# Reading a minibinder interface on a sugar transporter subunit

A phenylalanine projects from a helix of the target, with leucine and isoleucine side chains around it and a histidine on a nearby strand. The target is the PTS sugar transporter subunit IIA from an unclassified Gemella, and the sequence used here may be just one domain of it.

Target sequence: MIVDILKVNKTENIEGVYREVADYLHTNKILADKCVFFEELKHREELGSIKIYDDVYLPHILSENILKNIILRVDGYREKVLFILIGNADEEVRSKIFRIITKLLDRNFIEELFRYSKQEFEEKIKII

The binder is a helical minibinder of 88 residues.

Starting sequence: MDEPIRELIREIFPGREEIQAALIENIRRADENPESGRLLAPFFDFALELEGVSGRQLRELSRLISEENKELGEIYGDEFERLIRRAQ

The two are predicted to dock like this:
């Protein structure tokens, strides 16, 4: 499972963040189809808001369109954005993801994740 | 928070005390501010997919919460129902 950070630039809204993320993921062969990605995010929004606080977005997808499992923190946007993207997960990856989402139930944990350096962020996610 | 809610959470996640405590605390905070409860939809989205939690359990959870706080119970009920329908 990949743990990474993407710094976005000159992004005025969440849709712009999604476009920069989709370009990054597609270029790195993590995402198969950008159009499908946007459709999946829209569908997820319809099931229940991915904006979980006024200042936090948690866009998440479980889909074959995701070629490599990734947790992606976005830096450089005015609000916190954390992607959880899962394509194919064995039991160990499923267990790890569920432990992570359980910790995200605590807003203080979210705040800590966004204060970490890149190295600290990667290390923290790995030890969960 | 009422004991029936705690009992149901223990039945959903038997032996998993960290998860139980996190859910109980999240619901308690949402009772004070319903905007705080929006984390449960993403959590149960993964729980339905990854952990075998049932739609019946989610419906019962929202029902018990509604007995304490109708507004919060309606929010969870609407969100959980959409998740359950997608899973079918």
């Amino acid at each position: 499972m990949i743990v990474d950070i993407l710094k976005v630039n000159k992004t005025e809204n969440i849709e712009g963040v999604y476009r920069e993320v989709a370009d990054y993921l597609h270029t790195n062969k993590i995402l198969a189809d950008k159009c499908v990605f946007f459709e999946e995010l829209k569908h997820r929004e319809e099931l229940g808001s991915i904006k979980i606080y006024d200042d936090v977005y948690l866009p998440h997808i479980l889909s074959e369109n995701i070629l490599k499992n990734i947790i992606l923190r976005v830096d450089g946007y005015r609000e916190k954005v954390l992607f959880i993207l899962i394509g194919n997960a064995d039991e160990e990856v499923r267990s790890k993801i569920f432990r992570i989402i359980t910790k995200l139930l605590d807003r203080n944990f979210i705040e800590e994740l966004f204060r970490y350096s890149k190295q600290e962020f990667e290390e923290k996610i790995k030890i969960i | 928070m009422d004991e029936p809610i705690r009992e149901l959470i223990r039945e959903i996640f038997p032996g998993r005390e960290e998860i139980q405590a996190a859910l109980i605390e999240n619901i308690r905070r949402a009772d004070e501010n319903p905007e705080s409860g929006r984390l449960l939809a993403p959590f149960f989205d993964f729980a339905l997919e990854l952990e075998g939690v049932s739609g019946r359990q989610l419906r019962e959870l929202s029902r018990l919460i509604s007995e304490e706080n109708k507004e919060l119970g309606e929010i969870y009920g609407d969100e959980f129902e959409r998740l359950i329908r997608r899973a079918q």

All structures and outcomes here are predicted by computation, and none has been measured. Every mutation is in the binder, and each mutant is compared with its parent, the best design up to that point.

In the starting model, the binder's helix 3 runs across the site and sets Phe43 and Phe46 against a hydrophobic patch that includes the target's Phe98, the phenylalanine introduced above. Helix 2 lies along the target's Phe98, Thr102 and Leu105, while helix 5 meets the target's Leu47.

## The ends of helix 3 and the neighboring helix 5

Ser36Lys is computed to be strongly unfavorable, so the starting design remains the parent. The binder's Ser36 only grazes the target's Tyr53, and with lysine there the binder cannot be placed reliably on the target. Lysine adds length and a positive charge, but the faint original contact does not explain so large an effect in this background.

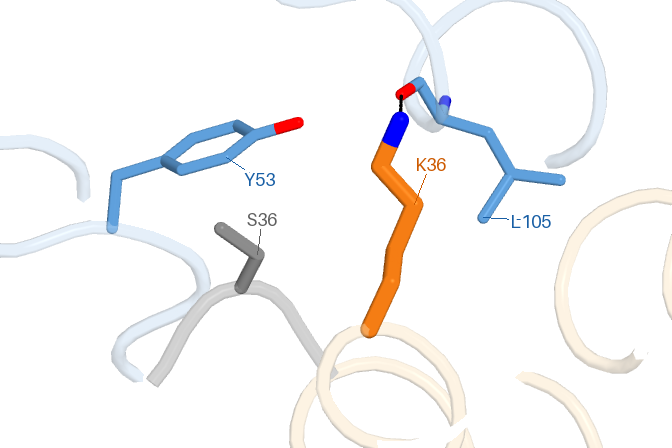
Ser36Lys is shown with the old side chain in gray, the new one in orange, and the target's Tyr53 and Leu105 in blue. The close-ups each come from a single predicted structure, whose polar contacts are dashed; only those that persist from model to model count as bonds in the text.

The combination of Glu51Ile, Leu83Met and Arg86Leu is also computed to be strongly unfavorable and is dropped. In the parent, the binder's Glu51 rests against the target's Phe98, while its Leu83 and Arg86 both touch the target's Leu47. Replacing Arg86 removes a positive charge from beside the target's Arg44, which could in principle ease repulsion. Yet the mutant has no dependable binding arrangement, and the damage cannot be assigned to any one mutation.

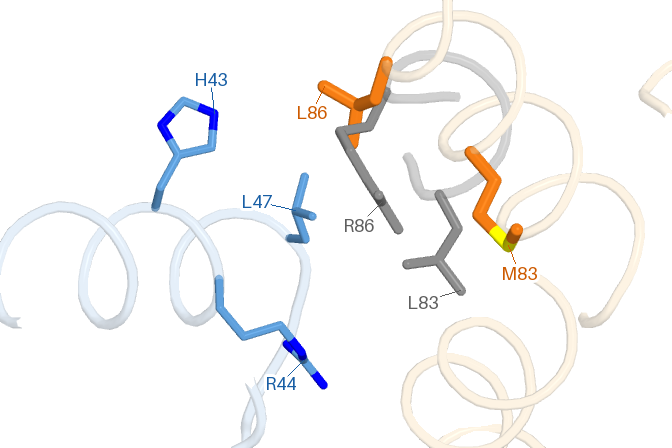
Arg86Leu and Leu83Met are shown with the target's His43, Arg44 and Leu47.

Glu49Ser is computed to be favorable, and this mutant becomes the parent. Both glutamate and serine touch the target's Leu62, and a small neutral side chain may be an easier neighbor for that leucine than a carboxylate. Contacts also change farther away. The binder's Arg16 gains a salt bridge to the target's Glu91, although it also approaches the like-charged Arg94 of the target. Meanwhile the binder's Phe13, Glu18 and Ile19 lose contact with the target's Phe98, Lys103 and Thr102, respectively. The benefit may therefore come partly from this wider adjustment.

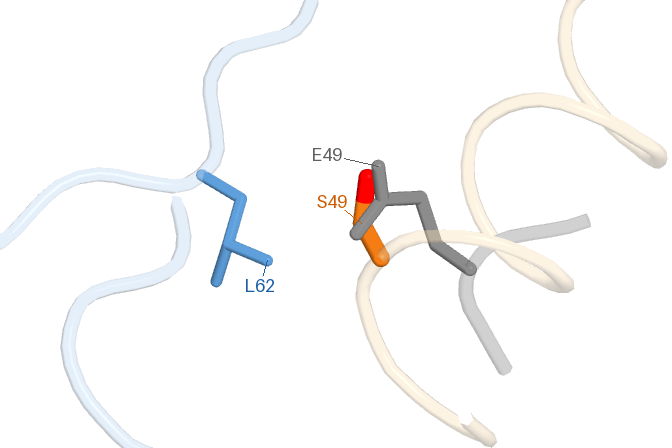
Glu49Ser is shown with the target's Leu62.

## Along the target helix that carries Phe98

With Glu25Pro, the change is computed to be highly unfavorable, and the parent stays. The binder's Glu25 lies in helix 2 against the target's Thr102, whereas the mutant yields no trustworthy complex. Proline lacks the backbone amide hydrogen that a helix uses for hydrogen bonding, so distortion of helix 2 is a likely cause.

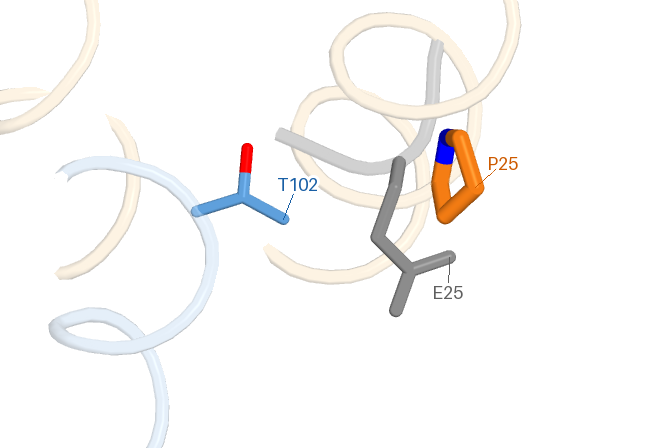
Glu25Pro is shown with the target's Thr102, with the mutant laid onto the parent's pose.

Together, Ile19Ala, Ser49Asp and Leu50Val are computed to be unfavorable and are not kept. The binder's Ala19 still touches the target's Phe98 and adds its Thr102. Aspartate at 49 stays on the target's Leu62 and makes a backbone hydrogen bond to its Arg94. Valine at 50 keeps the contact with that arginine but trades the target's Leu62 for Ile97 and Phe98.

Elsewhere, the binder's Arg16 loses its salt bridge to the target's Glu91, and the binder's Phe13 and Glu18 recover their starting contacts. Putting an acid back at 49 may undo the earlier adjustment, though the two smaller hydrophobic side chains could also be responsible.

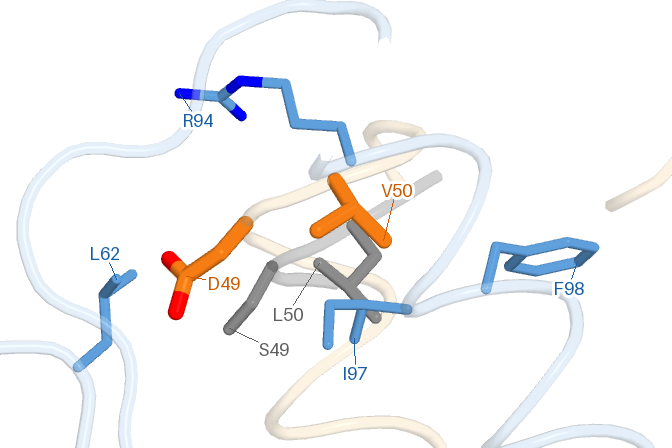
Leu50Val and Ser49Asp are shown with the target's Leu62, Arg94, Ile97 and Phe98, with the parent laid onto the new pose.

## The rim around the target's Leu47 and Leu105

Glu79Asp is computed to be strongly unfavorable and is discarded. In the parent, Glu79 of helix 5 forms a salt bridge with the target's Arg44 and lies against its Leu47 and Gly48. Aspartate keeps the charge and is only one methylene shorter, yet the predicted docking becomes unreliable. Charge alone is apparently not enough here, and glutamate's reach or its greater preference for helices may matter.

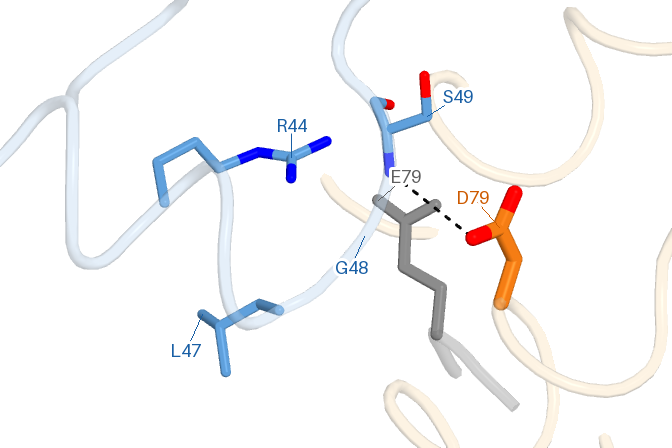
Glu79Asp is shown with the target's Arg44, Leu47, Gly48 and Ser49.

A mutant carrying Arg38Leu, Glu51Phe and Glu79Asn is computed to be very unfavorable, leaving the parent unchanged. Each replaced residue makes a salt bridge in the parent: Arg38 with the target's Asp54, Glu51 with its Arg94, and Glu79 with its Arg44. None of the neutral replacements can form such a pair, and no convincing complex emerges. Which substitution matters most, and whether through charge or shape, remains unresolved.

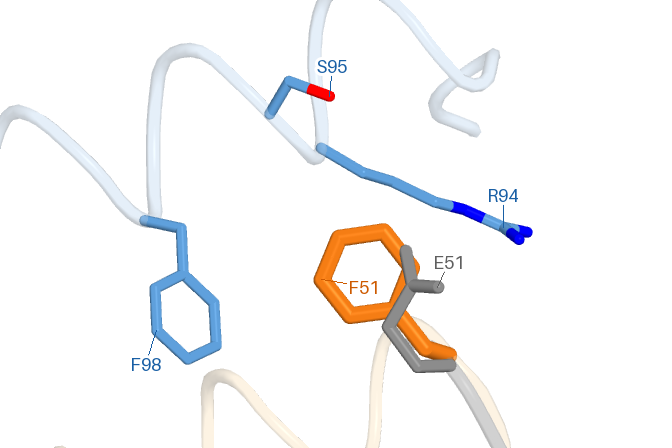
Glu51Phe is shown with the target's Arg94, Ser95 and Phe98.

Arg29Pro is computed to be strongly unfavorable and is set aside. The binder's Arg29 leans on the target's Leu105 and donates a hydrogen bond to its backbone. Proline cannot supply that bond, and the mutant's position on the target is uncertain. As at binder position 25, the proline probably also disturbs helix 2, which would affect contacts well beyond its own.

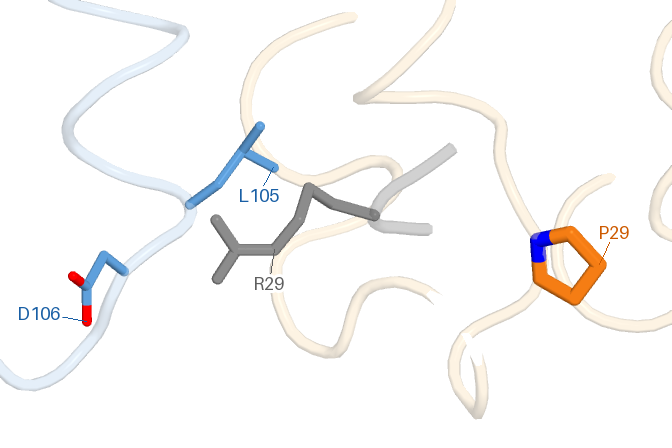
Arg29Pro is shown with the target's Leu105 and Asp106, with the mutant laid onto the parent's pose.

Combining Asn26Phe, Leu39Ile and Arg82Trp is computed to be highly unfavorable, so none is carried forward. In the parent, Asn26 hydrogen-bonds to the target's Thr102, and Arg82 to the backbone of the target's Leu47. Neither aromatic replacement keeps a consistent contact. The binder's Leu39 spans the target's Ile52, Leu104 and Leu105, whereas isoleucine reaches only Ile52.

The whole binder also shifts, bringing its Phe43 against the target's Ile52 and Leu58 and separating its Arg16 from the target's Glu91 and Ser95. The individual effects cannot be separated, but larger hydrophobic side chains clearly do not guarantee better packing.

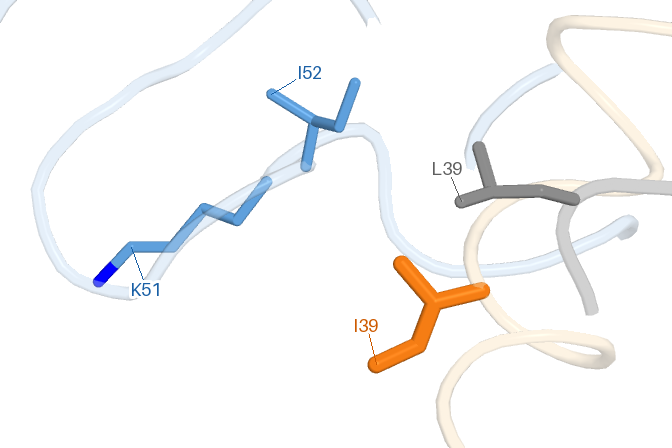
Leu39Ile is shown with the target's Lys51 and Ile52, with the parent laid onto the new pose.

## The middle of helix 3 and the target's His60

The set Glu18Lys, Phe43Met and Phe46Asp is computed to be strongly unfavorable, and the parent is retained. The binder's Phe43 covers the target's Phe98 and Ile101, and its Phe46 sits among the target's His60, Ile84, Ile97, Phe98 and Ile101. Glu18 pairs with the target's Arg99, an attraction that lysine would turn into repulsion. The mutant has no reliable placement. Burying aspartate in a largely nonpolar pocket is a plausible cause, though the other mutations may contribute.

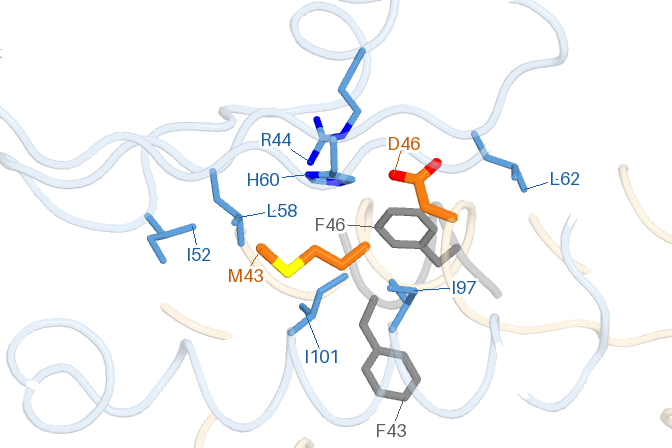
Phe46Asp and Phe43Met are shown with the target's Arg44, Ile52, Leu58, His60, Leu62, Ile97 and Ile101.

Asp45Ser, Phe46Asp and Arg86Ile, made together, are computed to be very unfavorable and are dropped. Besides losing the ring at 46, the binder gives up Asp45, which forms a salt bridge with the target's Arg44 and a hydrogen bond with its His60. It also loses Arg86, which rests on the target's Leu47. Again the prediction settles on no credible complex. Phe46Asp is shared with the previous mutant, which makes it a suspect without isolating it.

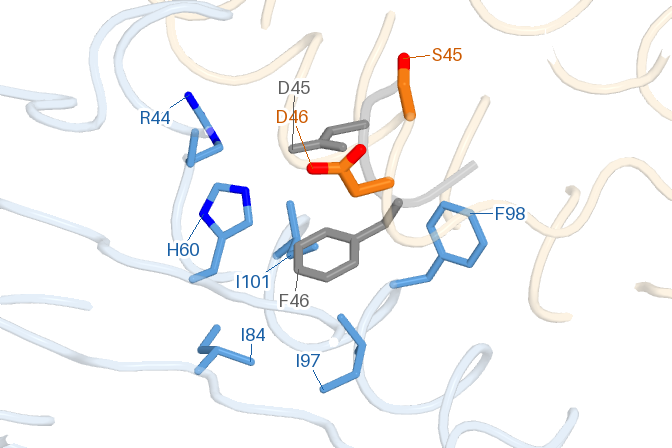
Phe46Asp and Asp45Ser are shown with the target's Arg44, His60, Ile84, Ile97, Phe98 and Ile101.

Pro42Ile is computed to be favorable and joins Glu49Ser in the new parent. The binder's Pro42 only brushes the target's His60 and Ile101, while isoleucine settles against the target's Leu58 and His60. Elsewhere, the binder's Arg38 picks up the target's Ser49, and the binder's Asn26 loses touch with the target's Leu105. Isoleucine probably fills space that proline leaves open, and restoring a backbone amide hydrogen may also steady helix 3.

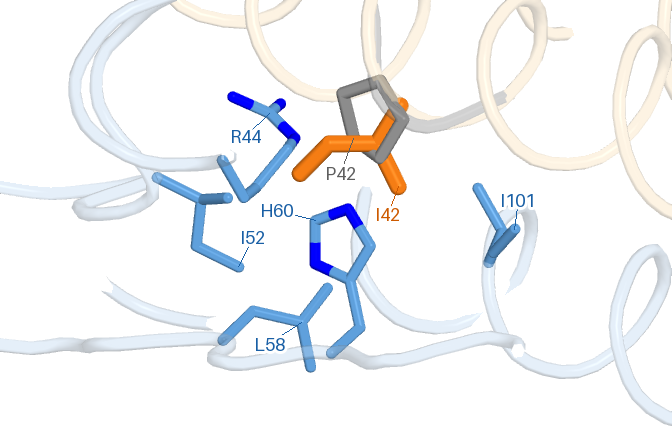
Pro42Ile is shown with the target's Arg44, Ile52, Leu58, His60 and Ile101.

## The face formed by helices 2 and 3

Ile19Tyr is computed to be unfavorable, so isoleucine stays. Both residues contact the target's Phe98, and tyrosine also touches the target's Ser95 and hydrogen-bonds to its Glu91. The binder's Asn26 regains the target's Leu105 as well. However, the binder's Arg16 no longer packs against that glutamate, its Arg29 loses the hydrogen bond to the target's Leu105 backbone, and its Ser49 leaves the target's Leu62. The larger ring seems to gain local contacts at the expense of fit elsewhere.

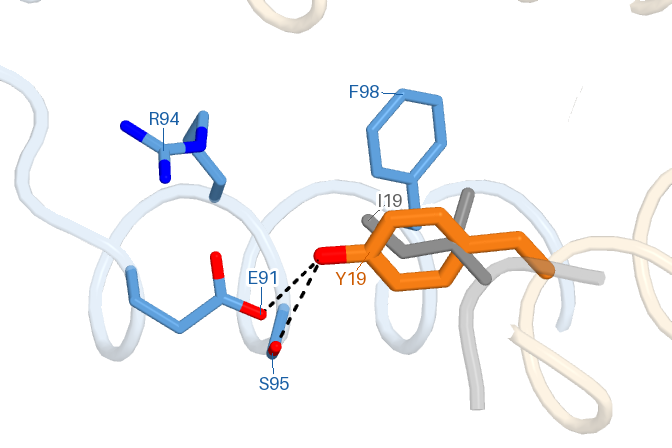
Ile19Tyr is shown with the target's Glu91, Arg94, Ser95 and Phe98.

As a group, Ala22Asn, Ser36Lys and Asp45Glu are computed to be strongly favorable, and all three pass into the parent. Where Ala22 hardly reaches the target, asparagine rests on the target's Thr102. Serine at 36 only skims the target's Leu105, but lysine lies along the target's Tyr53 and Leu105, hydrogen-bonding to the tyrosine and to the leucine's backbone. Glutamate at 45 preserves the salt bridge to the target's Arg44 and the hydrogen bond to its His60, and its longer chain packs against both.

The binder's Asn26, Phe43 and Leu50 also gain contact with the target's Leu105, Ile101 and Ile97, respectively, while its Ile42 loses the target's Leu58. No single mutation can take the credit. Ser36Lys alone is strongly unfavorable in the starting design, so its effect appears to depend on the accompanying mutations, the earlier ones, or both.

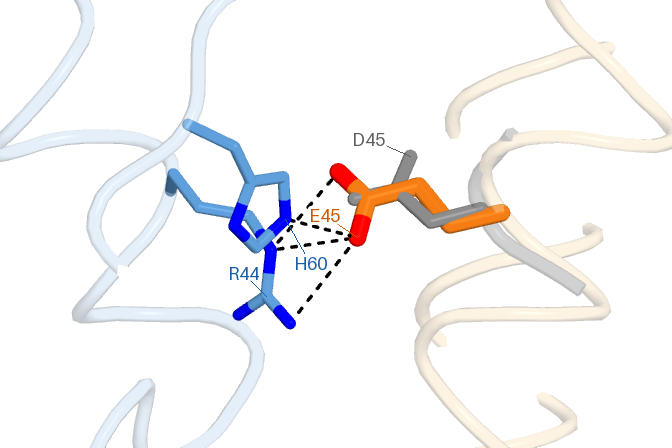
Asp45Glu is shown with the target's Arg44 and His60.

On its own, Phe46Asp is computed to be strongly unfavorable and is rejected. The parent's ring is surrounded by the target's His60, Leu62, Ile84, Ile97, Phe98 and Ile101, and with aspartate the binder has no well-defined docking. Here the mutation is isolated, so it is sufficient to do the damage. Aspartate would probably leave much of the pocket empty while placing a charge where little water can reach it.

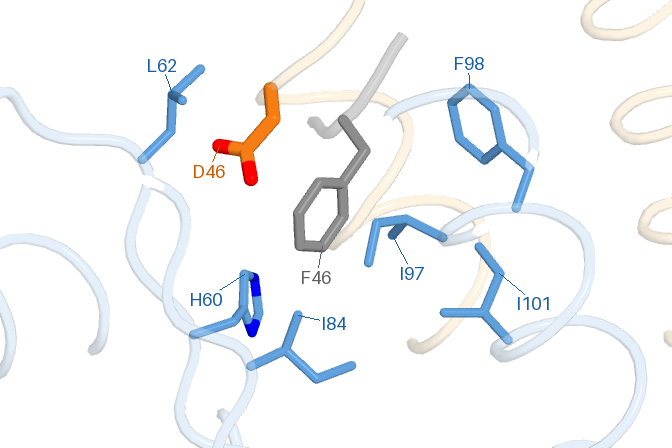
Phe46Asp is shown with the target's His60, Leu62, Ile84, Ile97, Phe98 and Ile101.

Asn22His is computed to be essentially neutral, and the parent keeps asparagine. Histidine retains the contact with the target's Thr102, adds a hydrogen bond to it, and reaches the target's Phe98 and Arg99. The contacts do not explain why these additions bring no gain, a reminder that touching more of the target need not improve predicted binding.

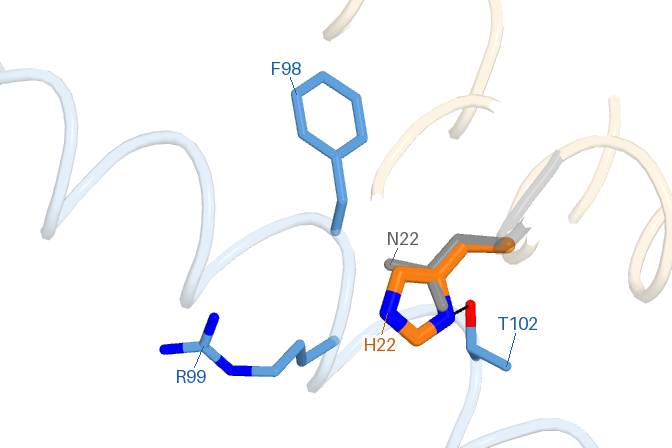
Asn22His is shown with the target's Phe98, Arg99 and Thr102.

## The target loop from Gly48 to Ile52

Glu79Val is computed to be highly unfavorable and is not adopted. In the current parent, Glu79 lies against the target's Gly48 and no longer shows the salt bridge to its Arg44, yet valine still leaves the complex unresolved. So modest a contact does not account for the loss. Valine, aspartate and asparagine all favor helices less than glutamate does, so an effect on helix 5 itself is one possible explanation.

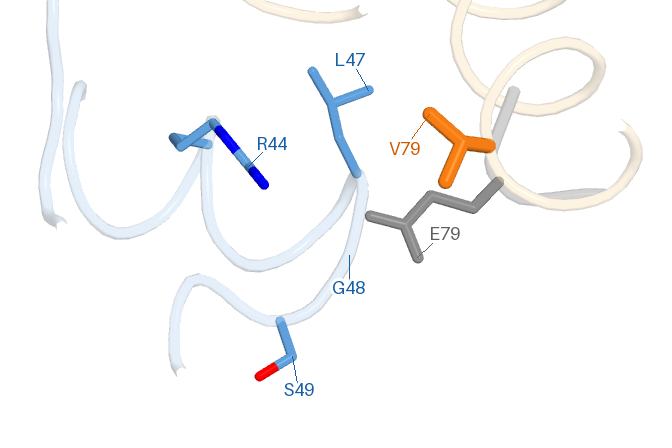
Glu79Val is shown with the target's Arg44, Leu47, Gly48 and Ser49.

The charge reversal Arg38Glu is computed to make little difference, and arginine is retained. Both side chains lie against the target's Ser49 and Ile52. In this parent, binder position 38 seems to contribute mainly through the nonpolar stem that arginine and glutamate share, with little dependence on the charge at the tip.

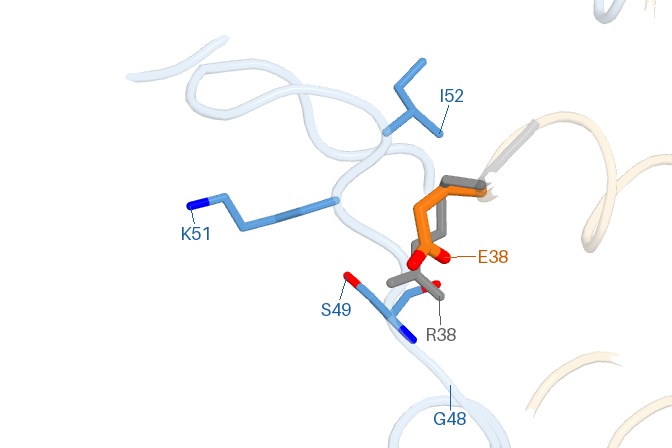
Arg38Glu is shown with the target's Gly48, Ser49, Lys51 and Ile52.

## The interface as a whole

The best design carries Ala22Asn, Ser36Lys, Pro42Ile, Asp45Glu and Glu49Ser. It is computed to be far more favorable than the starting design, and its interface is predicted with confidence.

Final sequence: MDEPIRELIREIFPGREEIQANLIENIRRADENPEKGRLLAIFFEFALSLEGVSGRQLRELSRLISEENKELGEIYGDEFERLIRRAQ

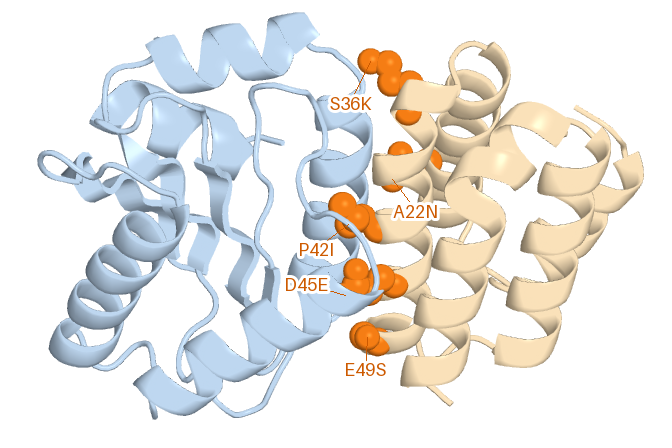
The final complex is shown with the target in pale blue, the binder in pale orange, and the side chains that differ from the start as orange spheres.

The predictions favor a hydrophobic center on the binder's helix 3. Its Phe46 fills the pocket between the target's His60 and Phe98, flanked by the binder's Leu39, Phe43 and Leu50, although those three are changed only in combinations. At binder position 42, isoleucine is preferred to proline, and at 49 a small neutral serine is preferred to glutamate. On helix 2, isoleucine at 19 fares better than tyrosine beside the target's Phe98.

Around this center, the models favor polar side chains that both pack and make hydrogen bonds or salt bridges. The binder's Glu45 meets the target's Arg44 and His60, and its Lys36 meets the target's Tyr53 and Leu105, choices supported as a group with Asn22. The binder's Asn26, Arg29 and Arg82 supply further hydrogen bonds, while its Arg16, Glu18 and Glu51 pair with the target's Glu91, Arg99 and Arg94. Glutamate is the favored residue among those tried at binder position 79, whereas 22 tolerates histidine and 38 accepts either charge.

The predictions argue against aspartate at binder position 46, proline at 25 or 29, and shorter side chains at 79. More tentatively, because the evidence comes from combined mutations, they also discourage replacing the binder's polar rim contacts with hydrophobic bulk.